# Varying a nanobody against a Pseudomonas Ig-like domain

The target is a bacterial Ig-like domain-containing protein from Pseudomonas, and the sequence here may cover just one domain. The site comprises a threonine-rich strand, hydrophobic residues beside it and several nearby loops.

Target sequence: MPWPALTGVTITFSEAVSGFTNADLSVVNGTLSAVASTDGGLTWTATFTPKAATSDSSNLISLNKAGVTDAAGNTGSGTTVSNNYAIDTVRPTATIVVADSALKAGETSLVTITFSEAVSGFTNADLSVANGTLSTVTSTNGGLTWTATFTPASTERFHQR

Starting nanobody (VHH, 123 residues): EVQLVESGGGVVQPGGSLRLSCAASGFTISDYILYWYRQAAGIERELIASISRSGTTYYVDSVKGRFTISRDNSENTMYLQMNSLRAEDTGLYYCTAIRIRDRVTILVNDRYWGQGTLVTVSS

Predicted starting complex, target first:
């Protein structure tokens, strides 16, 4: 299930607390908005923003419980950690160049797909092709640049749907 | 399989009442803090009520005195009794739960939202 644009963090105490702030939290590979509660200090929320250009499969948010006191005056001790979360803000980007964008029936064009870094497992299933067919994409440089030949659909007129 | 299923929504006139249910399956709610959220059209989901494992309740000001959250651990179900309904209470109502094992739970992007149950307050 997709979350809104940023990753949500929920910190829930067994009983309501006051004075809880981000100073009680340790966060790596990103930033956390100010924690806030609308249910009297039982449930606190914040938004995590991952650091750009970061790939790390093992991250935790840590809470130092010694800084948190409930209404009855109890303080915690030790550290509680979140579930694991992965960060991957490093993604290959792709540039697609069609050598001849005004093809007639019987003409073909070279299509070049260049990624920002070498990729594996790229296939024609990863592409949407309209008004024609593509030959099998191949790479001769380890997955950085992929080529195929585009063949337009036989004289299908642009005005006929 | 772990599920929470909301039910009990409907169309009601202003001043009316509805009782929403949140049935859990695949887990036992006794170790969980339970929540009701609502979402009006064009607005983010908002927390409206919480109930702790021991039954202590919390409400946002806009529903305090009109809504009552409750839990029945033997039926594995949570409820929201909504009285004195107003037009601004119209929206989708969602339940969710968070398990507490060690006085505090921290979850990163680990919330599931179901389909919700629709409440419409109109004349």
């Amino acid at each position: 299930m997709p979350w809104p644009a940023l990753t949500g963090v929920t910190i829930t105490f067994s009983e309501a607390v006051s004075g809880f702030t981000n100073a009680d939290l340790s966060v790596v590979n990103g930033t956390l908005s100010a924690v806030a509660s609308t249910d009297g200090g039982l449930t606190w929320t914040a938004t995590f923003t991952p650091k750009a250009a970061t790939s790390d499969s093992s991250n935790l948010i840590s809470l130092n419980k010694a800084g948190v006191t409930d209404a009855a005056g109890n303080t915690g001790s030790g550290t509680t950690v979140s579930n694991n979360y992965a960060i991957d803000t490093v993604r290959p980007t792709a540039t697609i160049v069609v050598a001849d964008s005004a093809l007639k029936a019987g003409e073909t064009s070279l299509v070049t797909i260049t990624f920002s870094e070498a990729v594996s497992g790229f296939t024609n299933a990863d592409l949407s092709v309209a008004n024609g067919t593509l030959s099998t994409v191949t790479s001769t440089n380890g997955g950085l640049t992929w080529t195929a030949t585009f063949t337009p659909a036989s004289t299908e007129r642009f005005h006929q749907r | 399989e772990v599920q929470l299923v909301e039910s009990g929504g409907g169309v009601v006139q202003p001043g009316g009442s509805l009782r929403l249910s949140c049935a859990a399956s695949g887990f036992t709610i006794s170790d969980y803090i339970l929540y009701w959220y609502r979402q009006a059209a064009g607005i983010e989901r908002e927390l409206i009520a919480s109930i702790s494992r021991s039954g202590t309740t919390y409400y946002v000001d806009s529903v305090k005195g009109r809504f009552t959250i409750s839990r029945d651990n033997s039926e594995n179900t949570m409820y929201l009794q909504m009285n004195s309904l107003r037009a601004e209470d119209t929206g989708l109502y969602y339940c969710t739960a968070i398990r507490i094992r060690d006085r505090v739970t921290i979850l990163v992007n680990d919330r599931y939202w179901g389909q919700g149950t629709l409440v419409t307050v109109s004349s």

All structures and outcomes here are model predictions, so experiments might show different effects on binding. Residues are numbered sequentially along each chain, without an antibody numbering scheme.

In the starting design, the binder's third variable loop, CDR3, runs alongside the target strand. Binder Arg103, Thr105, Leu107 and Asn109 form backbone-to-backbone hydrogen bonds with target Ser14, Thr12, Thr10 and Gly8, respectively, much as strands pair in a β-sheet. Between them, binder Val104, Ile106 and Val108 meet largely hydrophobic surface. The other loops, CDR1 and CDR2, cover the area around target Thr12, Asp39 and Leu42.

Each mutant is made from the baseline, the best design so far, and compared with it.

## R103K and R111H

With R103K and R111H, the mutant ranks about level with the starting design, which remains the baseline. Binder Lys103 bonds to target Ser14 through its backbone just as arginine does, so this contact needs no arginine. Binder His111 rests against target Thr10, which Arg111 only grazes, while binder Ile106 loses contact with target Ile61.

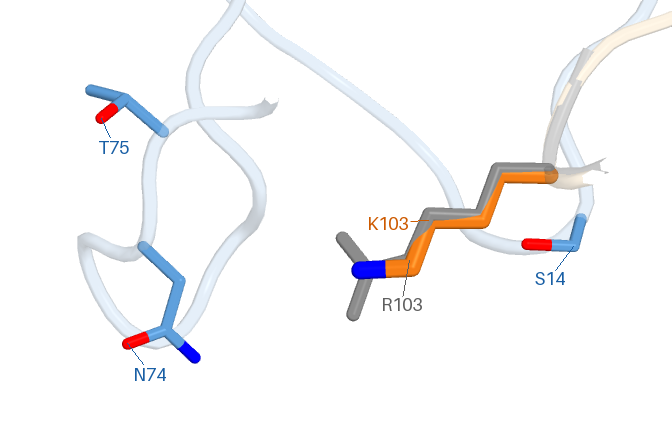
R103K near target Ser14, Asn74 and Thr75, with the old side chain in gray, the new one in orange and target residues in blue. Throughout, dashed lines are the polar contacts of just the one model drawn; the text goes by what most predictions agree on, which may be fewer bonds.

## S50H and S52Y

The CDR2 pair S50H and S52Y ranks lower. In the baseline, binder Ser50 hydrogen-bonds to target Asp39, and binder Ser52 lies at the fringe of target Ser14. The mutant has no reliable modelled pose. Rings may be too bulky where the serines sit, but that is an inference.

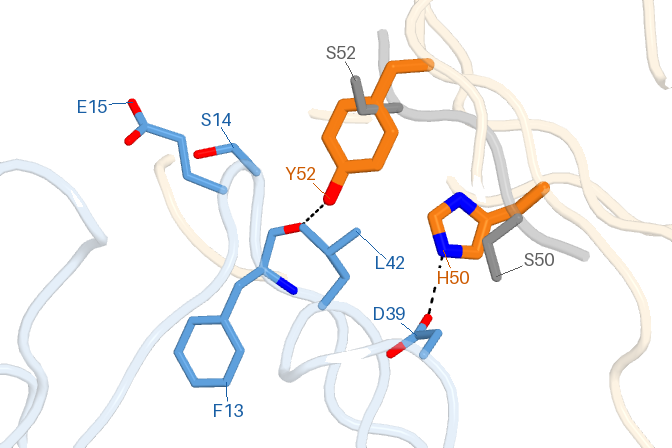
S52Y and S50H with target Ser14, Glu15, Asp39 and Leu42.

## R103G and N109G

Combining R103G and N109G gives a mutant that ranks higher and becomes the baseline. The glycines keep the backbone pairing with target Ser14 and Gly8, although a further bond to Ser14 disappears, as does binder Asn109's packing against target Trp3 and Thr7. Lost contacts do not explain a gain. Glycine's flexibility may help the paired segment settle, and either replacement could be responsible.

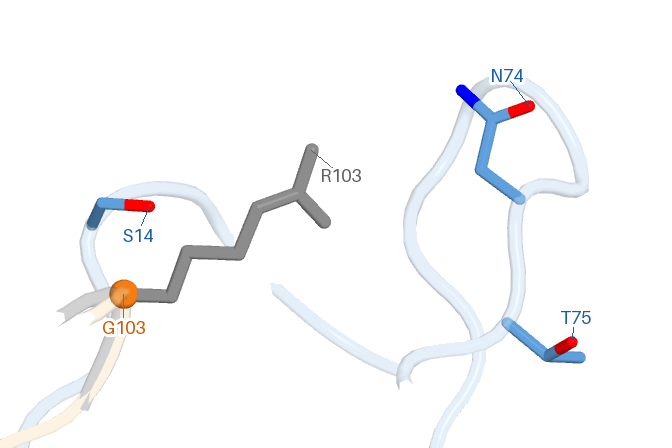
R103G beside target Ser14, Asn74 and Thr75.

## I33V

I33V alone ranks higher and is carried forward with the glycines. In CDR1, binder Val33 touches target Thr12 and Leu42, as isoleucine does. The gain belongs to this replacement, though its contact partners are unchanged. Valine is also β-branched but one carbon smaller, and perhaps fits more comfortably.

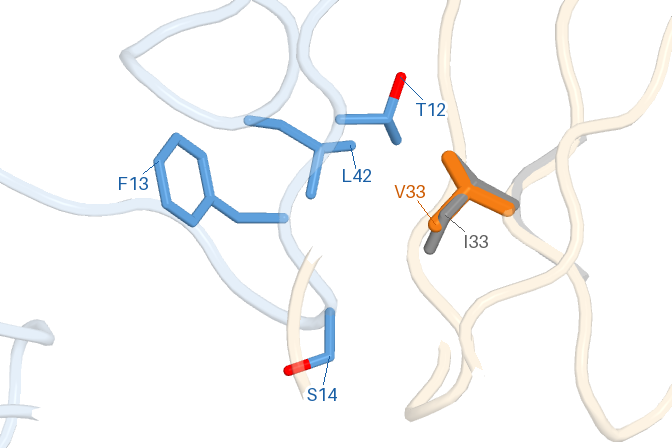
I33V among target Thr12, Phe13, Ser14 and Leu42.

## I98L and G109D

The mutant carrying I98L and G109D ranks far lower. Binder Ile98 touches target Thr12 in the current baseline, and leucine reaches Thr10 too. Binder Asp109 keeps the backbone bond to target Gly8 and adds contact with Thr7. More contact is therefore no guarantee of a higher rank. Losing glycine or introducing charge may be costly, but leucine could also contribute.

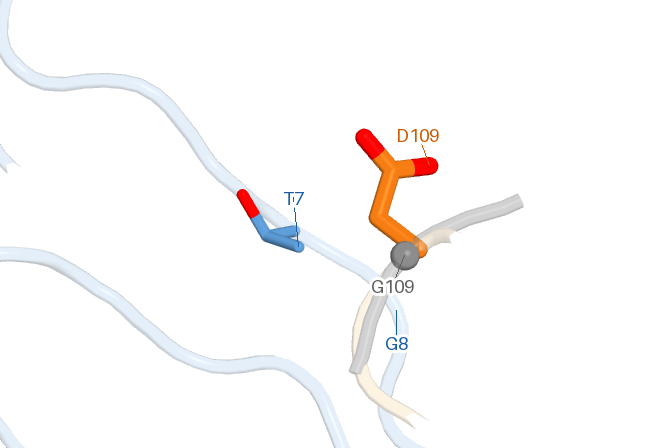
G109D next to target Thr7 and Gly8.

## V104Y and V108I

Together, V104Y and V108I rank far lower. In the baseline, binder Val104 nestles among target Phe13, Leu63, Lys65 and Thr80, while binder Val108 meets target Val9, Ile61 and Tyr85. The mutant cannot be placed with confidence. Crowding is plausible, particularly from the much larger tyrosine, although the two effects are not separated.

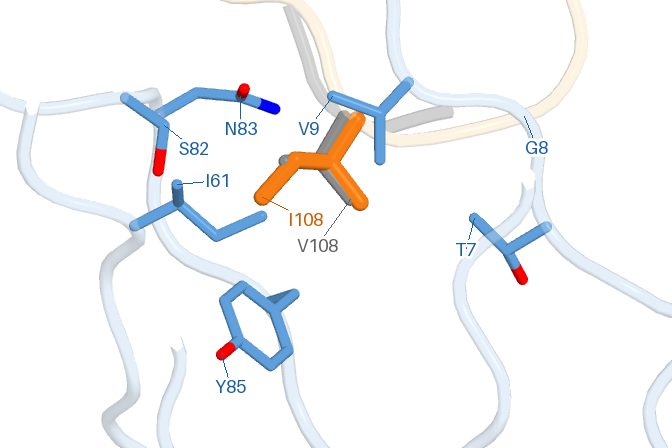
V108I with target Val9, Ile61, Asn83 and Tyr85.

## V108Y

V108Y leaves the rank about unchanged, and the baseline keeps valine. Binder Tyr108 trades target Val9 and Ile61 for Thr7 and Phe48, retaining contact with Tyr85 and its backbone bond to Asn83. Binder Ile106 also picks up target Val81. Position 108 seems able to accommodate a ring by using neighbouring surface.

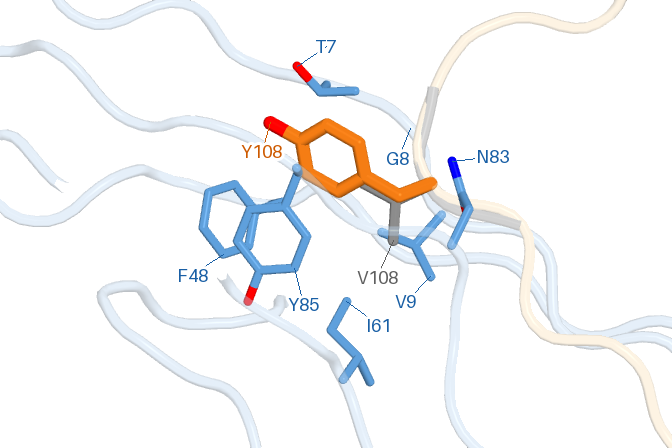
V108Y amid target Thr7, Val9, Phe48, Ile61 and Tyr85.

## I98T and G109V

Pairing I98T with G109V sends the rank far lower. The baseline has binder Ile98 against target Thr12 and binder Gly109 paired with target Gly8, but no dependable structure shows what becomes of these contacts. Threonine offers less hydrophobic surface than isoleucine, and valine restricts the backbone much more than glycine. Either could matter.

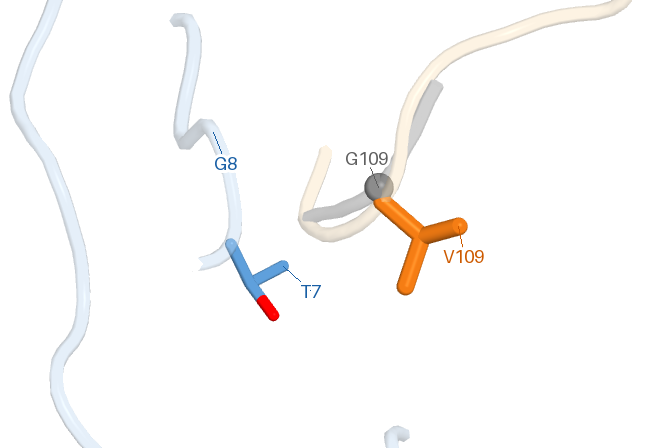
G109V alongside target Thr7 and Gly8.

## V104W and I106N

With V104W and I106N, the design ranks far lower. Binder Ile106 ordinarily lies against target Ile11, Ile61, Leu63, Thr80 and Ser82, sharing a largely nonpolar patch with binder Val104. The mutant's pose is uncertain. Tryptophan may overfill this patch, and asparagine's polar amide would probably find few partners there.

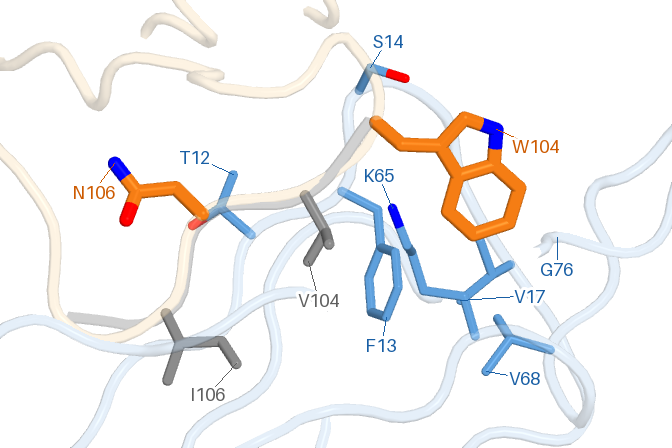
V104W and I106N, with target residues including Phe13, Val17, Lys65 and Val68.

## T105Y and L107Y

The double tyrosine mutant, T105Y with L107Y, ranks lower. Both binder positions keep their backbone bonds, to target Thr12 and Thr10. Binder Tyr107 gains contact with target Asn83, but binder Ile106 loses target Ile61. Bulky neighbours may disturb the isoleucine's seating, although the same loss accompanies R103K and R111H without a penalty.

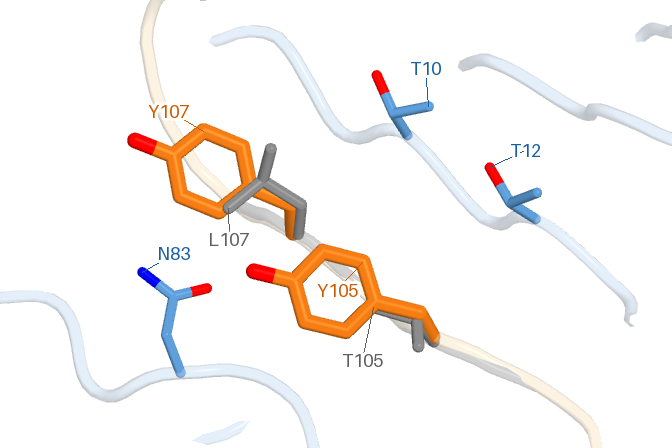
L107Y and T105Y near target Thr10, Thr12 and Asn83.

## I51W and L107V

I51W with L107V ranks about the same, and neither is retained. Binder residue 51 hardly reaches target Leu42 in either form, and binder Val107 preserves the pairing with target Thr10. Elsewhere, CDR2 gains hydrogen bonds to target Ser14, Glu15 and Thr38, while binder Tyr58 loses its packing against target Ala16, Gly40 and Leu42. These shifts may offset each other.

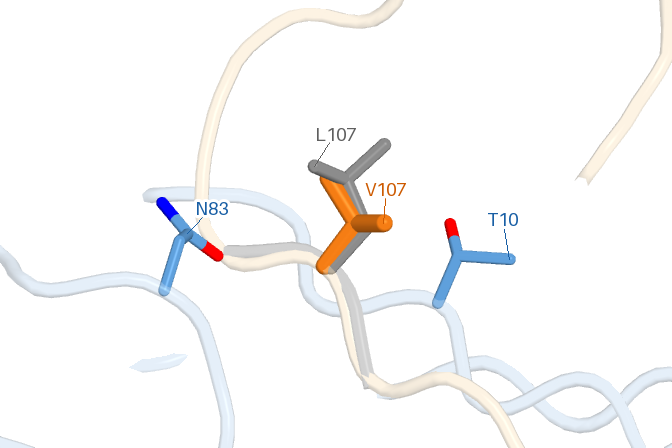
L107V beside target Thr10 and Asn83.

## I98L and G103N

Introducing I98L and G103N lowers the rank. Binder residue 98 shifts from target Thr12 to Thr10. Binder Asn103 stays paired with target Ser14 but exchanges an additional bond to it, present in this baseline, for one to target Lys65. Meanwhile, binder Asp102 loses hydrogen bonds to target Lys65 and Thr80. Asparagine may compete with its neighbour, though leucine's share remains unresolved.

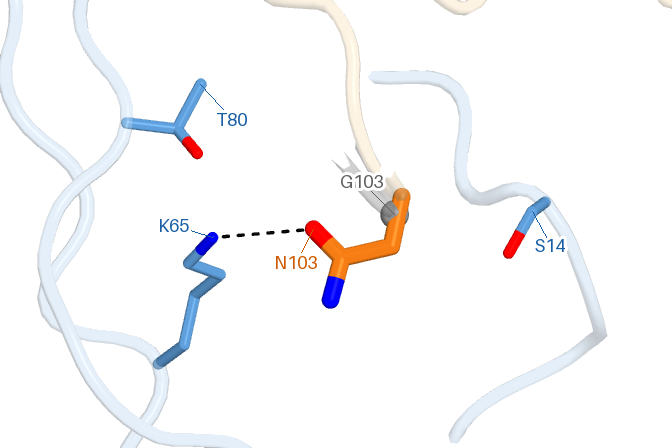
G103N with target Ser14, Lys65 and Thr80.

## I106V and G109A

The combination of I106V and G109A ranks far lower. Binder Val106 keeps most of isoleucine's partners but loses target Thr80, as does binder Asp102. Binder Ala109 still pairs with target Gly8. These are modest changes for so large a fall, suggesting that close filling at 106, backbone freedom at 109, or both are important.

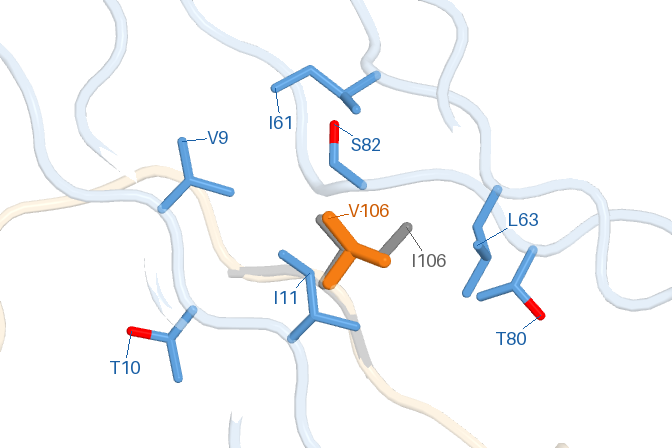
I106V among target Ile11, Ile61, Leu63, Thr80 and Ser82.

## S52R and L107F

S52R plus L107F ranks lower. Binder Ser52 hydrogen-bonds to target Glu15 in this baseline, whereas arginine bonds to the backbone of target Phe13 and Leu42. Binder Phe107 adds contact with target Asn83. Despite other gains, binder Val33 loses target Leu42, and binder Tyr35 and Ser50 lose hydrogen bonds to target Thr12 and Asp39, respectively. The long arginine may unsettle its surroundings, though phenylalanine could share the cost.

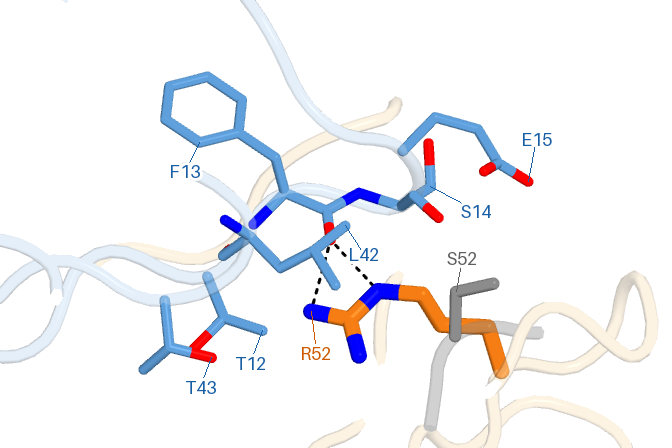
S52R near target Thr12, Phe13, Glu15 and Leu42.

## L107N and G109Y

When L107N accompanies G109Y, the mutant ranks far lower. Backbone bonds to target Thr10 and Gly8 persist, so the contacts offer no explanation. Aspartate, valine, alanine and tyrosine at binder position 109 all coincide with large drops. That suggests a preference for glycine, although each comes with a second replacement.

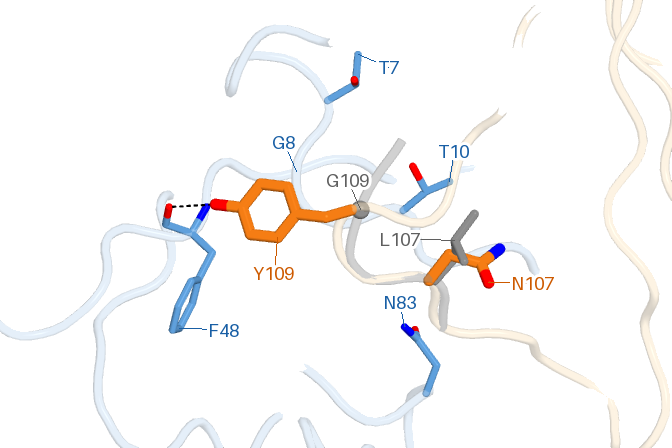
L107N and G109Y with target Thr7, Gly8, Thr10, Phe48 and Asn83.

## R53L and T57A

With R53L and T57A, the design ranks higher, and both join the baseline. Binder Arg53 only brushes target Ser14 and Glu15, whereas Leu53 lies against Ser14 and pairs with its backbone. Binder Ser52 and Ser54 gain contacts with target Glu15, while binder Gly103 loses its additional bond to Ser14. Binder residue 57 has no lasting target contact in either form. Closer seating of CDR2 could explain the gain, but neither replacement is tested alone.

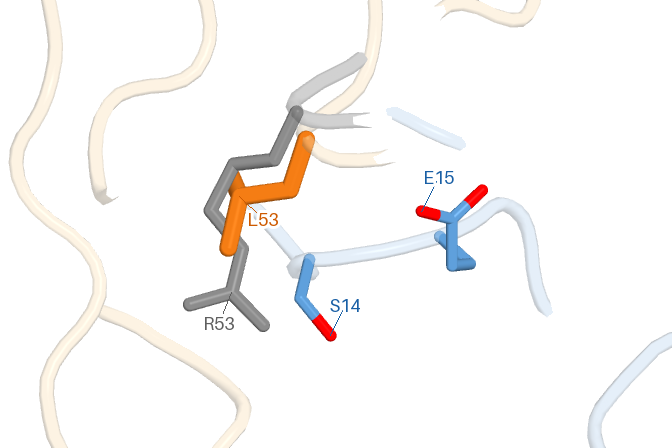
R53L next to target Ser14 and Glu15.

## I106A and L107T

The mutant with I106A and L107T ranks far lower. Binder Ala106 retains only target Ser82, giving up Ile11, Ile61, Leu63 and Thr80. Binder Thr107 maintains the backbone bond to target Thr10. An underfilled hydrophobic patch is the likeliest cause, consistent with the valine and asparagine mutants at 106, though all carry another replacement.

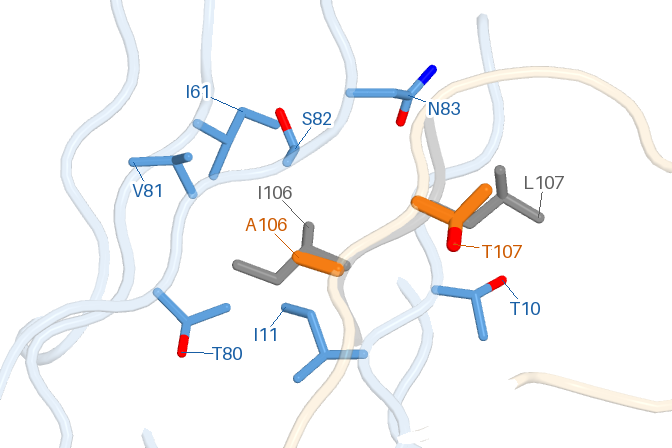
I106A and L107T amid target Thr10, Ile11, Ile61, Thr80 and Ser82.

## The design with I33V, R53L, T57A, R103G and N109G

The best design overall carries these five replacements. It ranks far higher than the start, and its interface is predicted with confidence.

Final sequence: EVQLVESGGGVVQPGGSLRLSCAASGFTISDYVLYWYRQAAGIERELIASISLSGTAYYVDSVKGRFTISRDNSENTMYLQMNSLRAEDTGLYYCTAIRIRDGVTILVGDRYWGQGTLVTVSS

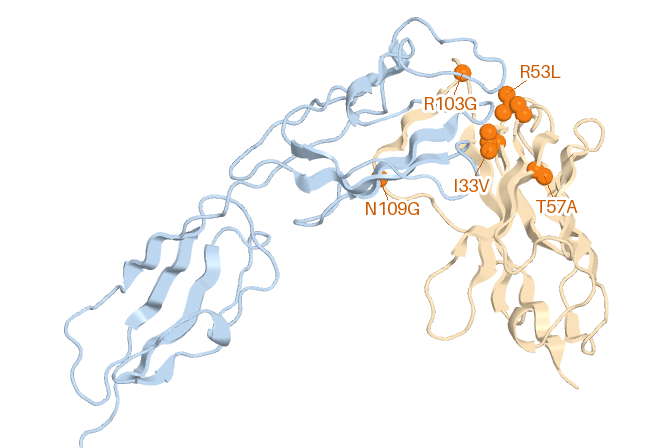
The whole final complex, with the target in pale blue, the binder in pale orange and side chains that differ from the start as orange spheres.

## What this target wants from a binder

The predictions favor a CDR3 whose backbone at 103, 105, 107 and 109 pairs with target Ser14, Thr12, Thr10 and Gly8, with glycine at both ends. Between these, binder Val104 and Ile106 supply branched hydrophobic side chains for the patch around target Ile11, Phe13 and Leu63. Binder position 108 accepts valine or tyrosine, and binder Asp102 forms a salt bridge with target Lys65.

Around that segment, the favored binder places Val33, Ile98 and Ile100 against target Thr12, with binder Tyr35 hydrogen-bonding to target Thr12 and Thr43. Small hydroxyl side chains at binder positions 50, 52 and 54 suit the carboxylates of target Asp39 and Glu15. Binder Leu53, favored together with Ala57, covers target Ser14, and binder Tyr58 lies over the target's Asp39 loop.

The predictions argue against large side chains at binder positions 50, 52 and 104, aromatics at 105 and 107, smaller or polar residues at 106, and replacing Ile98 or Gly109. These cautions come from paired replacements, so each is firmer for the combination than for any single position.